The starting design is a 115-residue nanobody (VHH) that sits against helices and adjoining loops of its target, calpastatin from Pseudomonadota. None of the binders described here has been made or assayed, and all structures and outcomes are computed.

Target sequence: MGDLRRFVEAQAPVYATALAELKAGHKQSHWMWFVFPQLKALGRSSMAQFYGLHDLIEAHSYWSHPVLGPRLKECVLAVLEVPSKTAHEIFGSPDDLKFCSCLTLFEQVSPDECFGVALERFYGGRRDEKTMALSEDRPTR

Starting binder sequence: QVQLQESGGGLVQAGGSLRLSCAVSGIIFSDYFMYWYRQAPGKQRELVAIIAIDGGTVYADSAKGRFTISRDNTKNTVYLQMDNLKPEDTAVYYCNAQTDYGSYWGQGTQVTVSS

Here is the predicted structure of the unmutated complex.
Amino acid sequence: MGDLRRFVEAQAPVYATALAELKAGHKQSHWMWFVFPQLKALGRSSMAQFYGLHDLIEAHSYWSHPVLGPRLKECVLAVLEVPSKTAHEIFGSPDDLKFCSCLTLFEQVSPDECFGVALERFYGGRRDEKTMALSEDRPTR
Amino acid sequence: QVQLQESGGGLVQAGGSLRLSCAVSGIIFSDYFMYWYRQAPGKQRELVAIIAIDGGTVYADSAKGRFTISRDNTKNTVYLQMDNLKPEDTAVYYCNAQTDYGSYWGQGTQVTVSS
């Protein structure tokens, strides 16, 4: 299980900028890996490995964190408030796919929060199939 | 032509309740996410609630537990039930309809909560 301090420390100098870009509906700087985290197993790069969440247990710890959870919700709400744009128009490629992965993961952590509404708004209700598969308990060899 | 018409605002004492309605025409209402916003004098417009096409809801922290958004696709209407109103809820309330390619606003309805 990773140390959640890595997210708090990465966000500290840039969170206000990241939130402002989301509110403007156009991501311009580099913060995706630690503002909208995804499962570690989805990527192989050093960034994907360092900022990837190990499993649903770590994702739950992230959501329950008194700084990180509220920030994640604040960011998702900011994106939901962007008028008349797609996720691709807001985030570009491939960060629009990372946003889907993040939303899919955190919907499983907290199904009654904003994550399902954001998936419906930006992805037609599609979930990231790789994230679903990695987080399921499957009794097969 | 797209029209969003809010109604149900008014003056109410603190602790009271109001139900806002927004009647929508000129779009396929069931295809749109419906939003409620509010704007107090001298303040920026802020999100109150969202209702998705499938009925999923999101609330701002200031509204959670006190306000309820709902929709009736047969009447092309979105509602905001506001309970336990506080003077801080005094604002013009706007409905907003959104898709990827369209965003439409109502004219607003005034809510005034007296202490």

Numbering is sequential along each chain and follows no antibody scheme. Binder Phe33, in CDR1, lies against target Val117, Glu120 and Arg121, and CDR2 residues Ala52 and Val58 also meet that valine. Binder Tyr35 hydrogen-bonds to the backbone of target Leu80, which binder Ile50 also contacts, while framework residues Tyr37 and Leu47 rest on target Glu81. In CDR3, Asp100 forms a salt bridge with target Arg121, and Gln98 and Ser103 reach the target loop at Pro83 and Ser84. Each round mutates the best design so far, called the template.

## Round 1: A52K and S103D

Together, A52K and S103D give a far poorer predicted binder, and the template is unchanged. Binder Ala52 originally rests on target Val117, and binder Ser103 has a backbone hydrogen bond with target Ser84. The variant cannot be placed reliably. Lysine may crowd the valine, or aspartate may disturb the loop contact, but the effects are not separated.

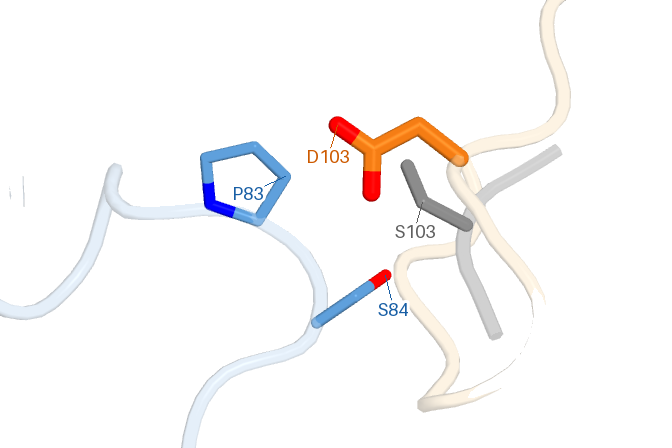
S103D is overlaid on the template pose near target Pro83 and Ser84, with the old side chain gray, the new one orange and target residues blue. Each close-up shows one of several predicted models, with close polar atoms joined by dashes; only those that persist from model to model count as bonds in the text.

## Round 2: T99R and D100P

The CDR3 pair T99R and D100P is strongly disfavored by the calculation and is discarded. Binder Thr99 has a backbone hydrogen bond with target Arg121, whereas Arg99 only grazes target Ser84. Binder Pro100 makes a main-chain hydrogen bond with target Lys85, replacing aspartate's contact with target Thr86 and salt bridge to Arg121. Binder Tyr35 gains a hydrogen bond to that arginine, but binder Ser103 loses its own to target Ser84. A rearranged CDR3 may account for the cost.

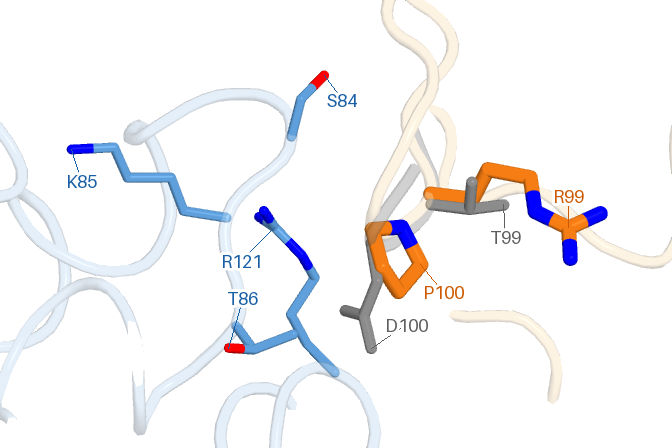
T99R and D100P are shown with target Ser84, Lys85, Thr86 and Arg121.

## Round 3: F33V

F33V underperforms by a wide margin in silico and is not kept. The binder's phenylalanine spans target Val117, Glu120 and Arg121, and with valine no dependable pose emerges. This particular template appears to rely on the ring's broad contact with the helix.

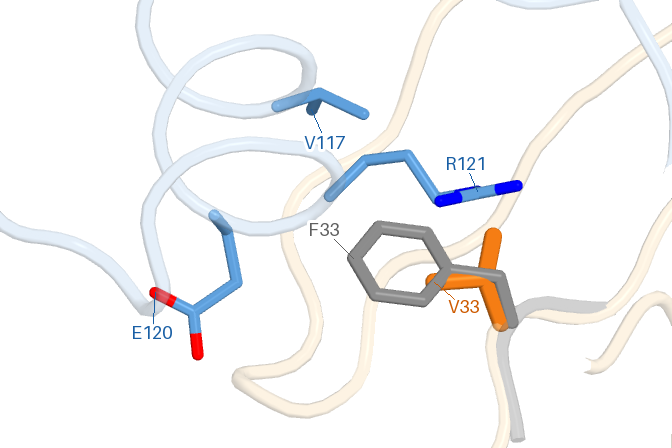
F33V is overlaid on the template pose beside target Val117, Glu120 and Arg121.

## Round 4: V58D and D100R

The calculation heavily disfavors V58D with D100R, so the template stands. Binder Val58 originally contacts target Cys114 and Val117, and binder Asp100 pairs with target Arg121. The variant's placement is uncertain. Either a carboxylate on a nonpolar patch or a positive charge facing arginine could be responsible.

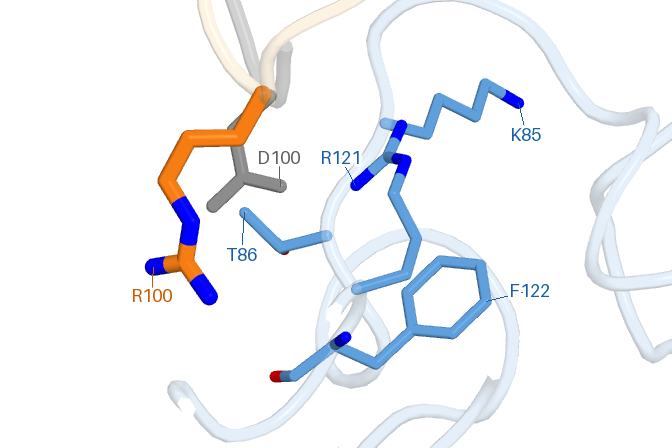
D100R is superimposed on the template pose near target Lys85, Thr86, Arg121 and Phe122.

## Round 5: D54E

D54E yields a better predicted binder and becomes the template. Binder Asp54 sits near the like charge of target Glu120. Glutamate retains that proximity but adds packing and a backbone hydrogen bond with Glu120, and neighboring binder Ile53 gains a backbone hydrogen bond to the same residue. The closer fit of CDR2 plausibly outweighs the remaining repulsion.

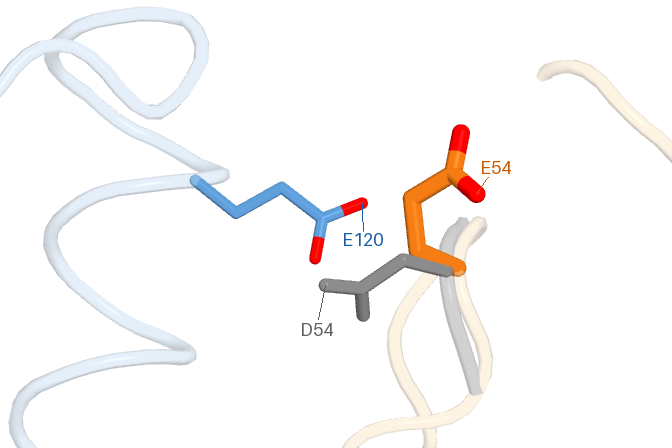
D54E is shown beside target Glu120.

## Round 6: A52L

With A52L, the design is a much poorer predicted binder, and alanine is retained. Binder Ala52 lies against target Val117, while the leucine variant finds no reliable position. Since leucine is also nonpolar, size is the likely problem, a reading consistent with the lysine variant in round 1.

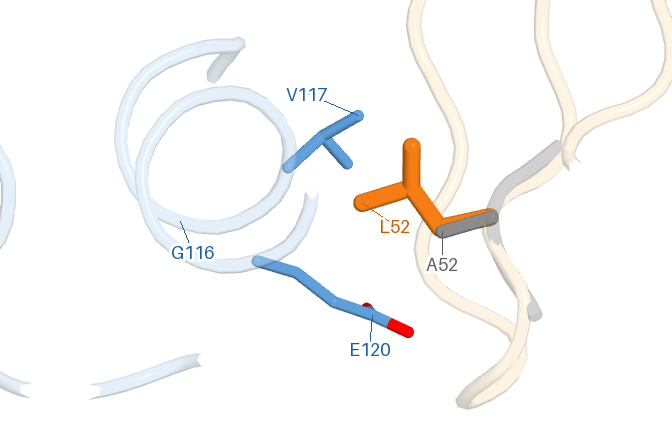
A52L is overlaid on the template pose near target Gly116, Val117 and Glu120.

## Round 7: F33G

F33G greatly underperforms the template in silico and is dropped. Glycine removes the side chain that covers target Val117, Glu120 and Arg121, and the resulting complex is poorly defined. Lost packing, perhaps with added flexibility in CDR1, is a reasonable explanation.

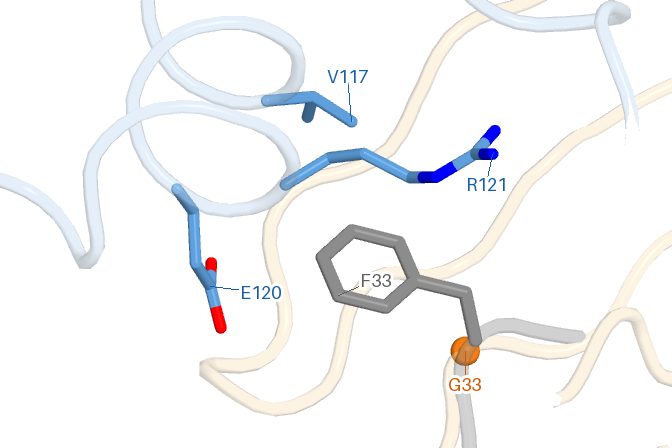
F33G is superimposed on the template pose with target Val117, Glu120 and Arg121.

## Round 8: T99R

On its own, T99R leaves predicted binding about the same and is not adopted. In this template, binder Thr99 only skims target Ser84 and Arg121, and arginine just brushes the serine. Binder Ile53 loses its backbone hydrogen bond to target Glu120 without evident cost. This suggests that proline, or the combination, caused the loss in round 2, although the template has since changed.

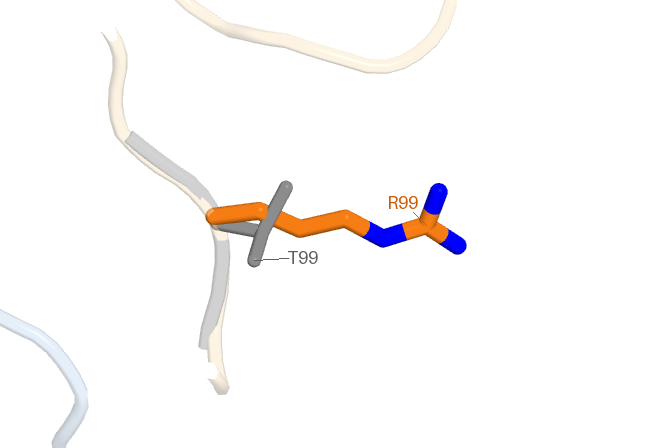
T99R is shown with no target residue close enough to draw.

## Round 9: Y35I and G102Q

Combining Y35I with G102Q produces a far poorer predicted binder, and neither mutation is kept. Binder Tyr35 rests on target Leu80 and hydrogen-bonds to its backbone and to target Arg121, whereas binder Gly102 scarcely reaches target Ser84. No trustworthy pose is obtained for the variant. The more involved tyrosine is the likelier source of the loss, but this round does not isolate it.

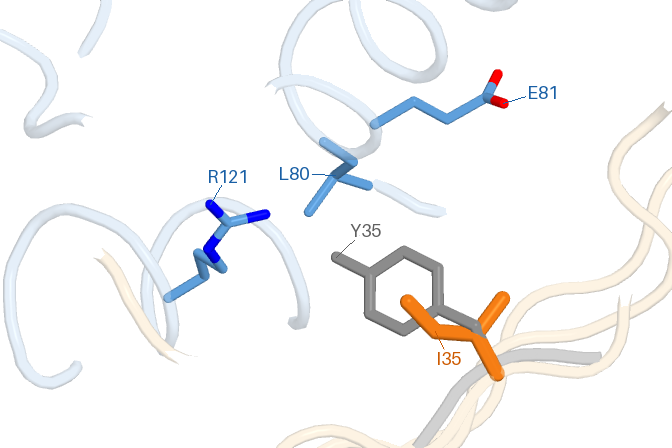
Y35I is overlaid on the template pose near target Leu80, Glu81 and Arg121.

## Round 10: Y59W and T99S

Y59W and T99S together perform on a par with the template in silico, so it stays. Binder position 59 keeps its backbone hydrogen bond with target Lys73, and Ser99, like threonine, lightly touches target Ser84 and Arg121. Binder Ile53 loses its bond to target Glu120. Binder Lys64 gives up a salt bridge to target Glu113 but also escapes the like charge of target Lys73, changes that may partly cancel.

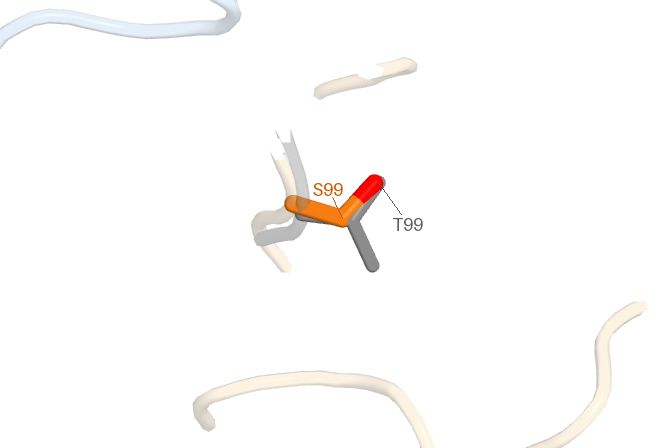
T99S is shown without target residues, none being near enough to draw.

## Round 11: Y35F

Y35F is disfavored by the calculation, and tyrosine remains. Phenylalanine lacks the hydrogen bonds to target Arg121 and the backbone of target Leu80, and retains only a marginal contact with the leucine. Because the mutation removes just the hydroxyl, that group probably anchors the ring at this site.

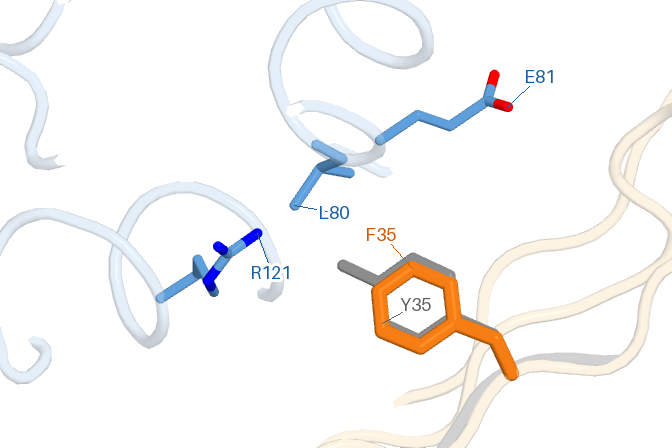
Y35F is shown with target Leu80, Glu81 and Arg121.

## Round 12: I53R

I53R outperforms the template in silico and is carried forward alongside D54E. Binder Ile53 has a backbone hydrogen bond with target Glu120, whereas Arg53 makes only glancing contact there, so the contacts do not explain the gain. A positive charge might ease the repulsion between binder Glu54 and target Glu120.

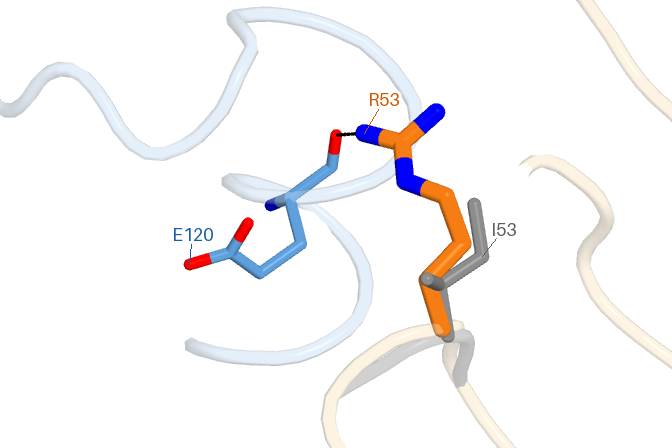
I53R is shown next to target Glu120.

## Round 13: F33V and G102N

The calculation favors F33V combined with G102N, and both enter the template. The pose shifts: binder Val33 contacts target Glu120 and Arg121 but, unlike phenylalanine, not Val117. Binder Asn102 has no persistent partner, where glycine grazed target Ser84.

Binder Tyr35 now lies against target Arg121. Binder Tyr37 exchanges its hydrogen bond to target Glu81 for one to that residue's backbone and gains contact with target Pro83, which binder Gln98 releases. The salt bridge from binder Lys64 to target Glu113 is lost. Given round 3, valine's effect seems to depend on Asn102, the altered CDR2 or both, and neither new mutation can be credited alone.

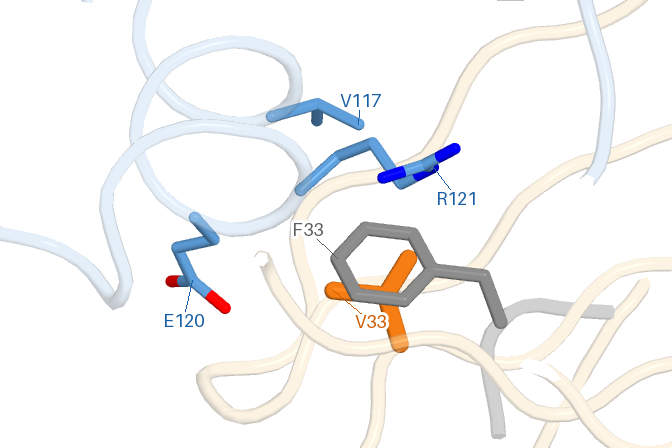
F33V is shown with target Val117, Glu120 and Arg121.

## Round 14: D100P

D100P makes little difference to predicted binding and is not retained. In the shifted pose, binder Asp100 has a main-chain hydrogen bond with target Arg121, contacts target Phe122 and Tyr123, and forms a salt bridge with target Arg126. Proline loses the polar interactions but extends the packing to target Gly124, while binder Trp105 loses a hydrogen bond to target Ser84. The added packing may compensate in this pose.

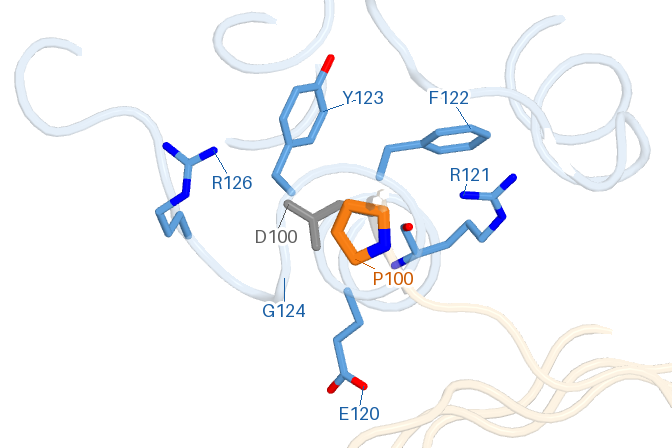
D100P is shown among target Glu120, Arg121, Phe122, Tyr123, Gly124 and Arg126.

## Round 15: S103R

S103R underperforms severely in silico, leaving the template as it is. Binder Ser103 nestles against target Ser84 and hydrogen-bonds to it, whereas arginine lies on target Pro83. Binder Asp100 returns to target Thr86 and Arg121, and binder Glu54 gains contact with target Glu120. However, binder Val33, Tyr35 and Tyr37 lose interactions with target Glu120, Arg121 and the Glu81 backbone, respectively. The long side chain seems to push the binder out of its shifted arrangement.

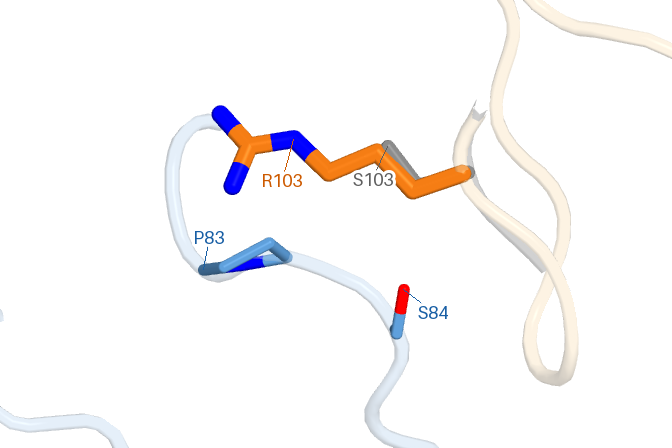
S103R is shown near target Pro83 and Ser84, with the old binder overlaid on the new pose.

## Round 16: T99K

T99K gives a poorer predicted binder and is set aside. Binder Thr99 here has a backbone hydrogen bond with target Arg121, while lysine finds no lasting contact. Binder Tyr35 gains a hydrogen bond to that arginine and binder Tyr101 meets target Thr86, but the framework loses hydrogen bonds from Tyr37 and Leu47 to target Glu81, along with Tyr37's packing against target Pro83. Position 99 may matter more now than in rounds 8 and 10, when it was hardly engaged.

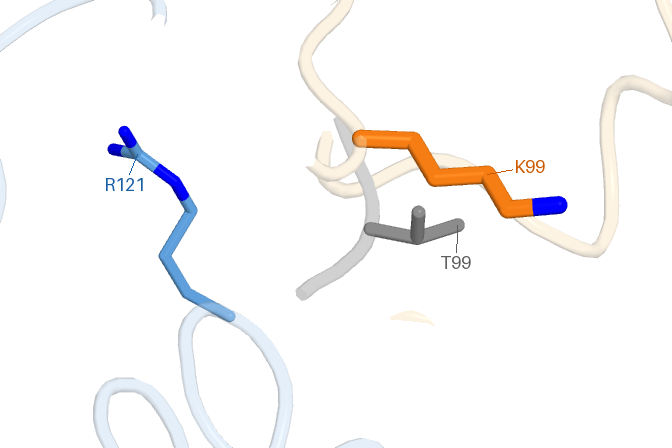
T99K is shown beside target Arg121.

## The resulting design

The best design overall carries F33V, I53R, D54E and G102N. It is a far better predicted binder than the starting design, with a confidently modelled interface.

Final binder sequence: QVQLQESGGGLVQAGGSLRLSCAVSGIIFSDYVMYWYRQAPGKQRELVAIIAREGGTVYADSAKGRFTISRDNTKNTVYLQMDNLKPEDTAVYYCNAQTDYNSYWGQGTQVTVSS

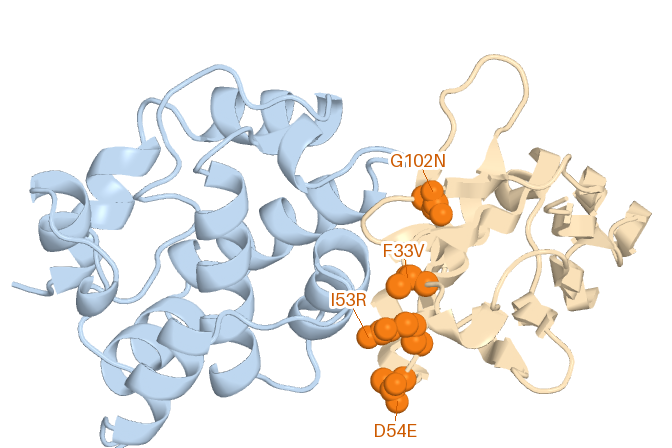
The whole final complex is shown with the target pale blue, the binder pale orange and side chains that differ from the start as orange spheres.

## What the predictions favor

Along the target stretch from Leu80 to Ser84, the predictions favor side chains that combine packing with hydrogen bonding. Binder Tyr35 appears to need its hydroxyl, and a small polar serine suits position 103. Framework Tyr37, Leu47 and Trp105 also carry this side of the interface, although none is varied.

Against target Cys114 and Val117, the preferred surface is nonpolar, formed by binder Ile50, Val58 and a small Ala52. Near target Glu120, the calculation favors binder Glu54 and Arg53. In the final model, that arginine forms a salt bridge with Glu120 and a hydrogen bond to the backbone of target Gly124. Target Arg121 is surrounded by binder Val33, Tyr35, Gln98, Thr99 and Asp100. The aspartate also pairs with target Arg126, though proline serves about equally well in this pose.

The predictions argue against bulk at binder position 52, arginine at 103, glycine at 33, phenylalanine at 35 and, in the final pose, lysine at 99. Valine at 33 is favored only in the company of Arg53, Glu54 and Asn102, so these residues are best carried together.